Designing an antibody Fv against a Pseudomonas immunity protein

The surface this antibody comes to cover is a mostly helical patch of a Pseudomonas immunity protein, together with neighbouring loops and a little strand. All structures and outcomes here are computed, not measured, and each effect comes from comparing predicted interfaces.

Target sequence: MNHIKDIIINESIADVLTALAPISSQPRIDRLYTSYRFEALGTGELWNTYEKLIIDGVLARDERGRATKGPNWKEPDFITQEKYSLTEE

Starting Fv: VH: EVQLVESGGGLVQPGGSLRLSCAASGFSPRNYYVHWVRQAPGKGLEWVGWIRTGSGSTDYADSVKGRFTISADTSKNTAYLQMNSLRAEDTAVYYCARQGAGRSGFLYWGQGTLVTVSS VL: DIQMTQSPSSLSASVGDRVTITCRASQDIDNDLAWYQQKPGKAPKLLIYSASSLQSGVPSRFSGSGSGTDFTLTISSLQPEDFATYYCQQNFNYPGTFGQGTKVEIK

Computed backbone of the complex, before any changes:
Amino acid sequence: MNHIKDIIINESIADVLTALAPISSQPRIDRLYTSYRFEALGTGELWNTYEKLIIDGVLARDERGRATKGPNWKEPDFITQEKYSLTEE
Amino acid sequence: EVQLVESGGGLVQPGGSLRLSCAASGFSPRNYYVHWVRQAPGKGLEWVGWIRTGSGSTDYADSVKGRFTISADTSKNTAYLQMNSLRAEDTAVYYCARQGAGRSGFLYWGQGTLVTVSS
Amino acid sequence: DIQMTQSPSSLSASVGDRVTITCRASQDIDNDLAWYQQKPGKAPKLLIYSASSLQSGVPSRFSGSGSGTDFTLTISSLQPEDFATYYCQQNFNYPGTFGQGTKVEIK
Repeated sequence: MNHIKDIIINESIADVLTALAPISSQPRIDRLYTSYRFEALGTGELWNTYEKLIIDGVLARDERGRATKGPNWKEPDFITQEKYSLTEE
Repeated sequence: EVQLVESGGGLVQPGGSLRLSCAASGFSPRNYYVHWVRQAPGKGLEWVGWIRTGSGSTDYADSVKGRFTISADTSKNTAYLQMNSLRAEDTAVYYCARQGAGRSGFLYWGQGTLVTVSS
Repeated sequence: DIQMTQSPSSLSASVGDRVTITCRASQDIDNDLAWYQQKPGKAPKLLIYSASSLQSGVPSRFSGSGSGTDFTLTISSLQPEDFATYYCQQNFNYPGTFGQGTKVEIK
């Protein structure tokens, strides 16, 4: 079972972006939030948080503008604590 | 039902300016992006840019960057495309389009408005 | 930017024919591909989203397949109203780029 809906709803935007931005695309992340937590996109909080993570070195950009792990990147607690089931992907 | 209506097209001289409007009605929940797509006569579709109406963030195709500006008035459920320094190659039908919630692709399109740039 | 290449650029077919149009992305776009139909003087109409999901109200003779870089739109039995130009579009990264189009003409 895919727990992505629960992750979007329950975890902070910063933690979700830290986990997903290096392995997914901005339009895909947009669609997850429009599906499950639209106000984060509609208020601009989603992309404001993304830019803060870049500034803080948690995320970085490659030469094409895609998100990568930054020098201060650390796996979010919901992953390291295995908060979601083994079928989480 | 969601409807999009473009307006403001017409004939303009090179170097001129024009502002297009995209009025929405029957607003689709959970979809805040407005995209502009153009089609030159006899040619394919070309993405022009988008605005996220909630934040006001924008992005543009390289071909129009610096000349075109997208804005929105959320109280009027309307987006705008301000076109400056127009060139003959900007001649096209201009569409506004919106995604369906959670879906890839543009589910909603207006009828288009023609912009002709010629001497 | 991700380039989308459609093939063929045009084709001629008869009513009842099976028609296949391909679209190739310059990089892996997972399944973030849409197909549109456009008739002269009209706006494009969404047929398929997420590579294979049929949009509501679209006839079941339309189907999409593929993932990664290679995608296919199939019309199982061409009808008179299907003579149009078809476009693919990737929605994996901004800007969401279109293929150059495929014109389907009556033979």

Numbering is sequential along each chain. Antibody residues are marked heavy or light, and unmarked residues belong to the target. Each candidate is built on the best design so far, called the reference, and compared with it. The first reference is the starting Fv, which has no reliable placement on the target.

Is heavy p.Arg30Trp + light p.Asp32Gln a help, a hindrance or neither? The old residues, in CDR-H1 and CDR-L1, have no assignable contacts. The pair is a predicted hindrance. Placement stays uncertain, so contacts cannot say why.

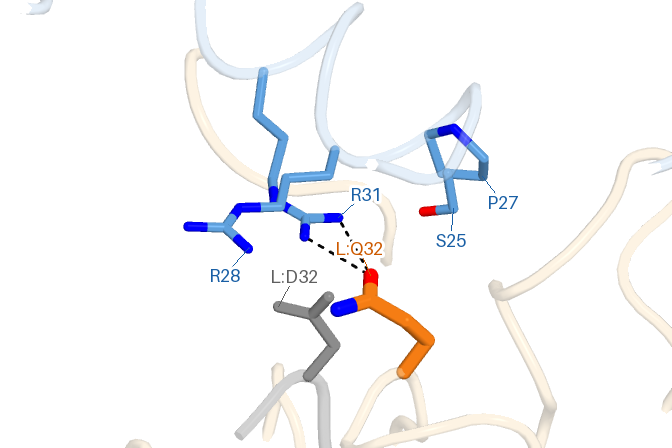
Light p.Asp32Gln, with the old side chain gray, the new one orange, and target Ser25, Pro27, Arg28 and Arg31 blue. Only one of the repeated predictions is pictured each time, with dashes for its possible hydrogen bonds; only those that persist from model to model count as bonds in the text.

What does heavy p.Arg30Trp + light p.Asp32Tyr, at the same unplaced positions, do to the strength of the complex? It is predicted to weaken it, again with no dependable structure to interpret.

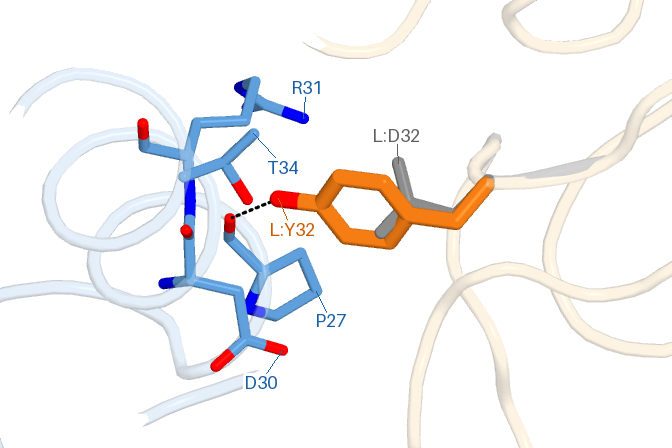
Light p.Asp32Tyr near target Pro27, Asp30, Arg31 and Thr34, with the old binder overlaid on the new pose.

What word describes the binding consequence of light p.Asp30Tyr + light p.Tyr94Glu, at CDR-L1 and CDR-L3 positions with no known partners? Improvement, predicted to be large, and this becomes the reference. The Fv now settles into place. Light Tyr30 rests on Met1 and hydrogen-bonds to its backbone, while light Glu94 lies against Ser25 and Arg66. A smaller, acidic residue may suit that arginine's surroundings, but neither replacement can be credited alone.

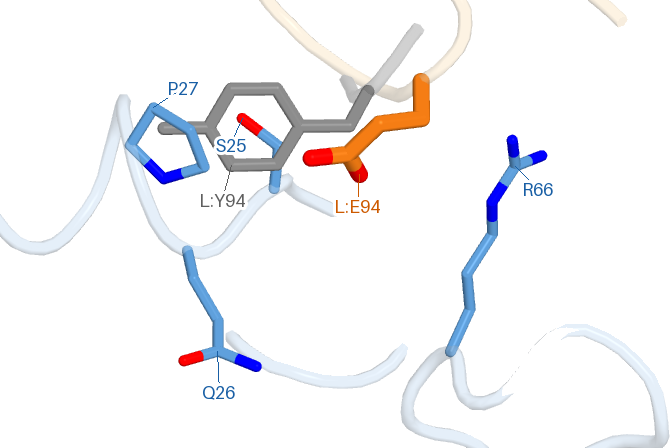
Light p.Tyr94Glu near target Ser25, Gln26, Pro27 and Arg66, with the old binder overlaid on the new pose.

What binding is expected from heavy p.Arg30Gly + light p.Glu94Thr, where the arginine touches Phe38 and the glutamate Ser25 and Arg66? Likely comparable to the reference, which stays. The glycine has no stable contact, the threonine keeps the same partners, and light Asp1 gains a salt bridge to Arg66. A charge at light 94 seems dispensable.

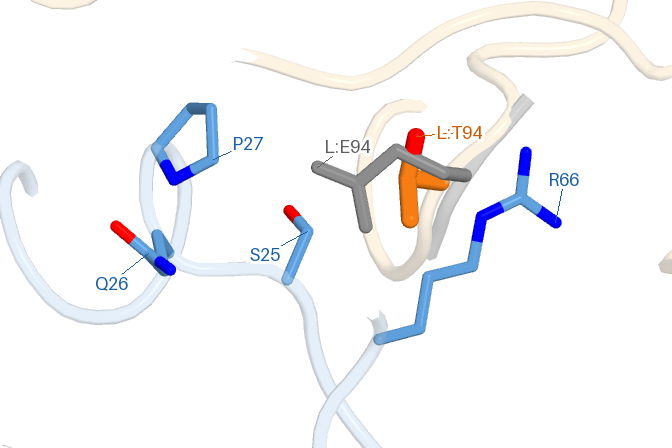
Light p.Glu94Thr beside target Ser25, Gln26, Pro27 and Arg66.

Would heavy p.Trp50Phe, changing a CDR-H2 ring that covers Gln26 and Pro27, outcompete the reference? No, it is predicted to lose by a wide margin. Phenylalanine reaches only Pro27, and hydrogen bonds from heavy Tyr60 to Arg66 and light Asn93 to Ile23 disappear. The broader indole probably helps seat the whole interface.

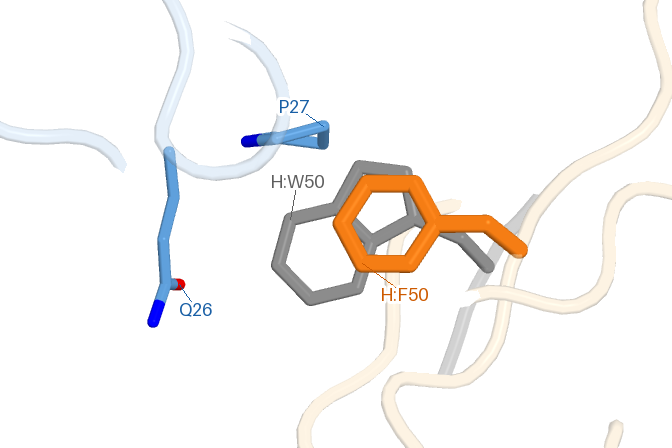
Heavy p.Trp50Phe beside target Gln26 and Pro27.

Does heavy p.Tyr33Arg + light p.Phe92Tyr help or hinder? Heavy Tyr33 lies on Pro27 and hydrogen-bonds to Asp30. Light Phe92 touches Ser24 and Arg28, and its backbone bonds to Ser24 and Ser25. The pair is a large predicted hindrance. The Fv can no longer be placed reliably, and either replacement could be responsible.

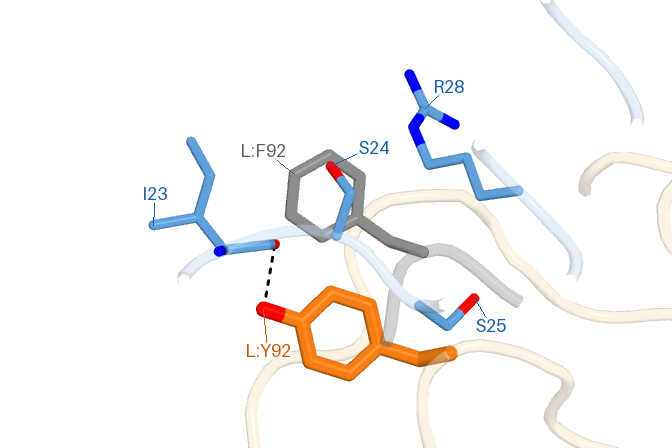
Light p.Phe92Tyr beside target Ile23, Ser24, Ser25 and Arg28.

How does light p.Asn93Trp affect the strength of the complex? This CDR-L3 asparagine rests on Ser24 and hydrogen-bonds to the backbone of Ile23 and Ser25. The modelled complex is far weaker and has no settled arrangement. A bulky ring probably cannot fit where the small amide meets the target loop.

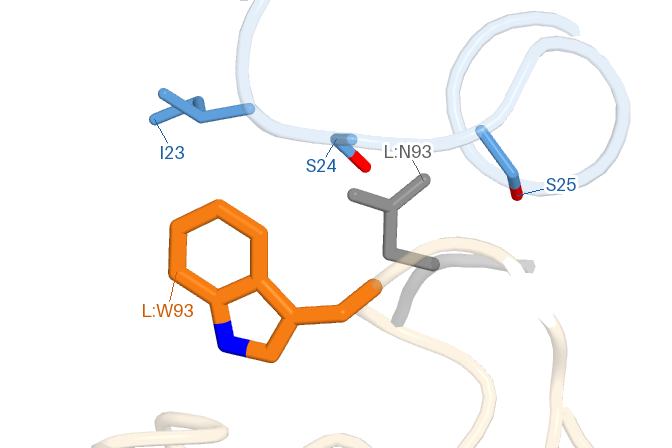
Light p.Asn93Trp, overlaid on the earlier design's pose, beside target Ile23, Ser24 and Ser25.

What follows from heavy p.Asp59Pro + light p.Asn91Tyr? The CDR-H2 aspartate forms a salt bridge with Arg66, and the CDR-L3 asparagine's backbone bonds to Arg31. Decline, computed to be steep. The proline touches Gly65 instead, the tyrosine turns to Ser25 and Pro27, and heavy Tyr60 loses its bond to Arg66. Loosening the hold on these arginines is a plausible cause.

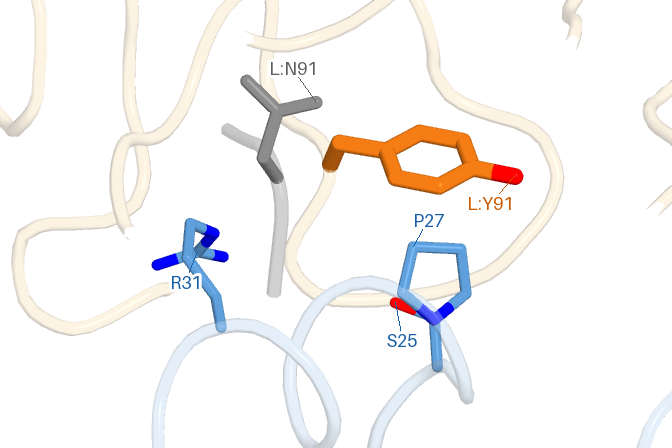
Light p.Asn91Tyr beside target Ser25, Pro27 and Arg31.

What outcome is expected from heavy p.Gln99Glu, where the CDR-H3 glutamine touches and hydrogen-bonds to Arg31? Predicted binding improves, and this becomes the reference. Glutamate makes a salt bridge with Arg31, heavy Ser104 also meets that arginine, and heavy Tyr33 gains Gln26. The likely benefit is a complementary charge with almost no change of shape.

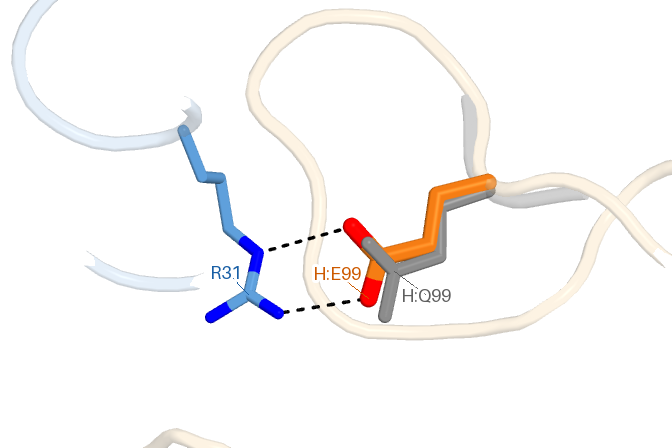
Heavy p.Gln99Glu beside target Arg31.

Would light p.Pro95Glu, replacing a CDR-L3 proline that only grazes Arg66, beat the reference to the target? No, it is predicted to lose. Glutamate forms salt bridges with Arg64 and Arg66, but light Asp1 releases Arg64, and light Asn93 loses Ile23 and Ser24. Proline may hold the loop in a shape worth more than the added charge.

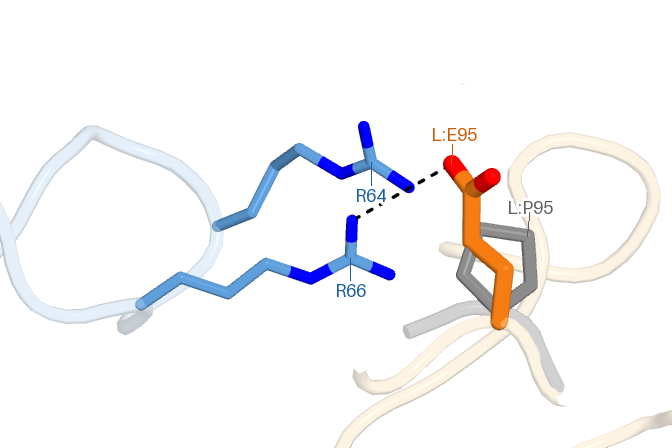
Light p.Pro95Glu beside target Arg64 and Arg66.

What is the verdict on light p.Asn91Phe, at a residue whose backbone bonds to Arg31? Neither help nor hindrance is predicted, so the reference stays. The bond survives and the ring leans on Arg31 to no clear benefit. A contact made through the backbone probably leaves some freedom in the side chain.

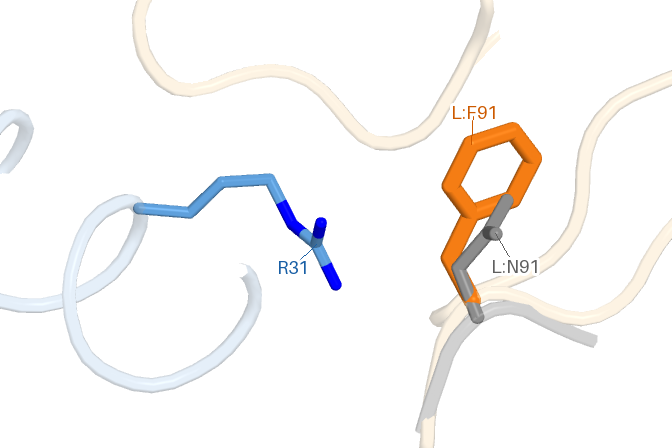
Light p.Asn91Phe beside target Arg31.

What does light p.Asn93Tyr do to the complex, given the asparagine's hold on Ile23, Ser24 and Ser25? It greatly weakens predicted binding. Tyrosine merely rests on Ile23, without the hydrogen bonds. As with tryptophan, a rigid ring seems a poor partner for this stretch of backbone.

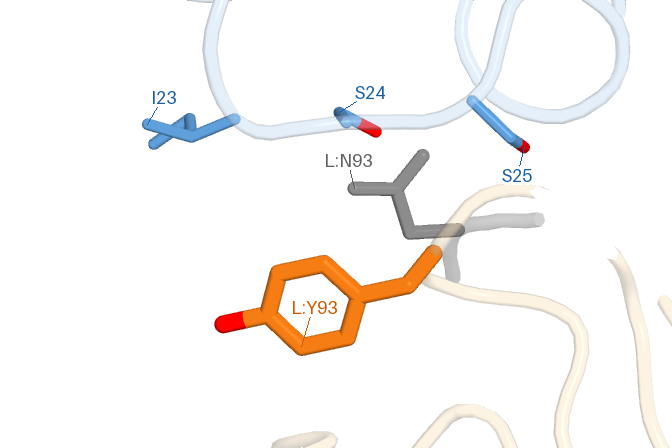
Light p.Asn93Tyr beside target Ile23, Ser24 and Ser25.

Which word sums up light p.Asp32Glu + light p.Glu94Tyr? The aspartate forms salt bridges with Arg28 and Arg31, and light Glu94 touches Ser25 and Arg66. Decline is the prediction. The bridges persist, and the tyrosine meets Ser25 and Pro27 while its backbone bonds to Arg66. Light Phe92 slips off Ser24, so the ring may disturb CDR-L3, though the longer acid could also contribute.

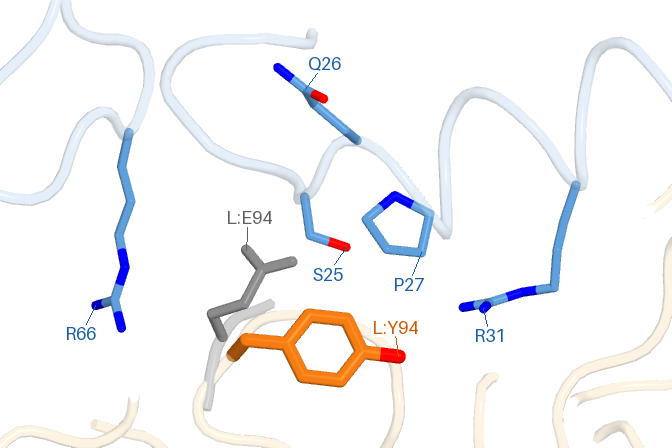
Light p.Glu94Tyr beside target Ser25, Pro27 and Arg66.

How is heavy p.Tyr33Leu + light p.Asn93Lys expected to bind? The tyrosine covers Pro27 and hydrogen-bonds to Gln26 and Asp30, while the asparagine bonds to Ile23 and Ser25. Likely about as well as the reference, which stays. Leucine still touches Gln26 and Pro27, but lysine only brushes the loop. New contacts from heavy Arg52 to Gln26 and Trp47 may compensate, and flexible lysine may be easier to accommodate than a ring.

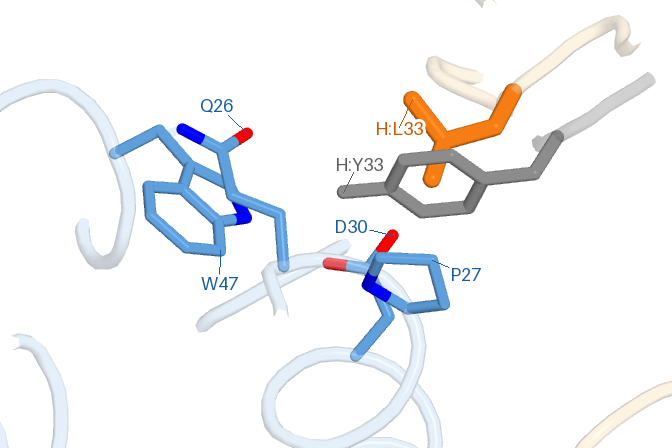
Heavy p.Tyr33Leu beside target Gln26, Pro27, Asp30 and Trp47.

Would heavy p.Arg30Tyr outcompete the reference, whose arginine touches Thr34 and Phe38 and bonds to Thr34 through its backbone? Plausibly not: they are modelled as evenly matched, and the reference stays. Tyrosine keeps only Phe38, suggesting that the Thr34 contact matters little.

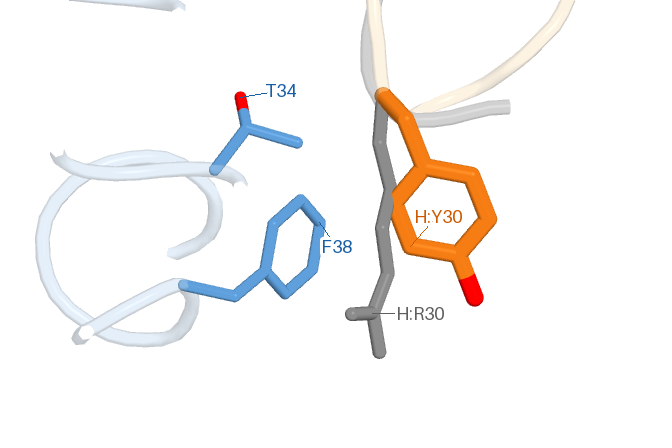
Heavy p.Arg30Tyr beside target Thr34 and Phe38.

Is light p.Tyr30Phe + light p.Asn93Tyr a help or a hindrance? Light Tyr30 rests on Met1, and light Asn93 holds the loop from Ile23 to Ser25. A large hindrance is predicted. Phenylalanine makes no lasting contact, and the new tyrosine touches only Ile23. The replacement at light 93 is very costly alone, so the effect at light 30 remains unclear.

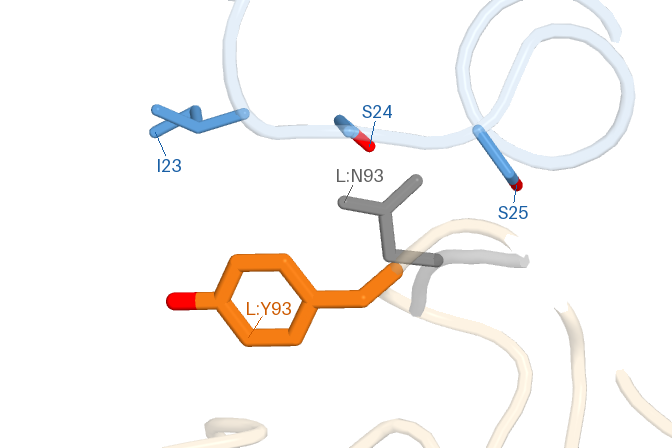
Light p.Asn93Tyr with target Ile23, Ser24 and Ser25.

What does light p.Asn91Leu + light p.Glu94Ser do to the strength of the complex? The asparagine's backbone bonds to Arg31, and the glutamate touches Ser25 and Arg66. The pair is predicted to strengthen it, and this becomes the reference. Leucine keeps the backbone bond, serine stays against Arg66, and heavy Ser104 gains a hydrogen bond to Arg31. These small shifts do not clearly explain the gain or assign it to either replacement.

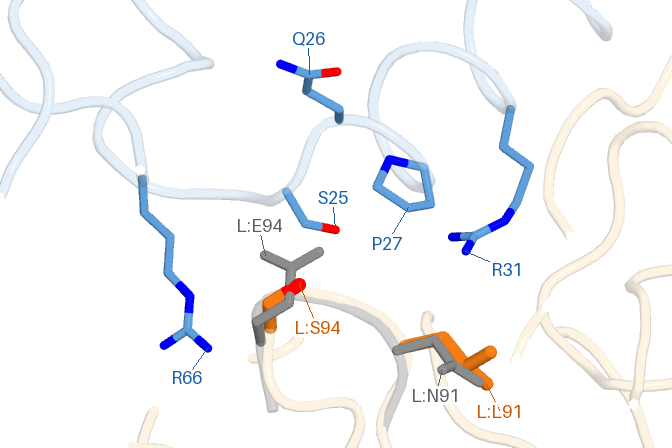
Light p.Asn91Leu + light p.Glu94Ser beside target Ser25, Arg31 and Arg66.

This candidate is the best overall, with a confidently modelled interface and far better predicted binding than the start. It carries heavy p.Gln99Glu + light p.Asp30Tyr + light p.Asn91Leu + light p.Tyr94Ser.

Final Fv: VH: EVQLVESGGGLVQPGGSLRLSCAASGFSPRNYYVHWVRQAPGKGLEWVGWIRTGSGSTDYADSVKGRFTISADTSKNTAYLQMNSLRAEDTAVYYCAREGAGRSGFLYWGQGTLVTVSS VL: DIQMTQSPSSLSASVGDRVTITCRASQDIYNDLAWYQQKPGKAPKLLIYSASSLQSGVPSRFSGSGSGTDFTLTISSLQPEDFATYYCQQLFNSPGTFGQGTKVEIK

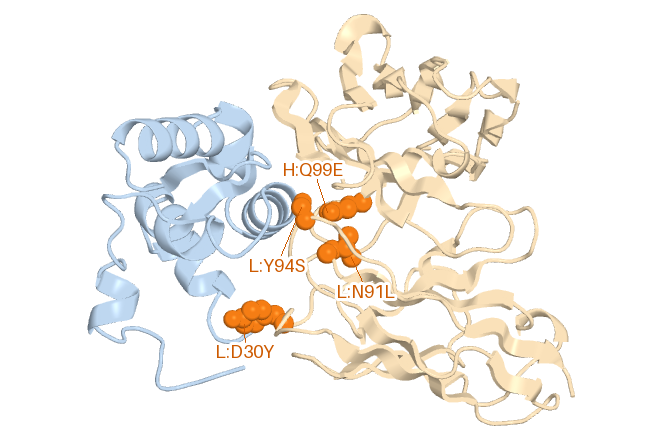
The whole final complex, with the target pale blue, the binder pale orange and side chains that differ from the start as orange spheres.

The predictions favor acids facing this target's arginines: heavy Glu99 at Arg31, light Asp32 at Arg28 and Arg31, and heavy Asp59, heavy Asp62 and light Asp1 around Arg64 and Arg66. Of these, only heavy Glu99 has its benefit shown in isolation. They also favor a broad ring, heavy Trp50, over Gln26 and Pro27. Beside it, heavy Tyr33 and heavy Arg52 engage target Asp30.

Along the target loop from Ile23 to Ser25, the predictions favor keeping light Phe92 and the small, hydrogen-bonding light Asn93, backed by light Pro95. Tyrosine at light 30, leucine at light 91 and a non-aromatic polar residue at light 94 are supported only in combinations, while heavy 30 appears fairly tolerant. The changes to avoid, by these predictions, are an aromatic ring at light 93, a smaller ring at heavy 50, and trading light Pro95 for an acid, even one that forms new salt bridges.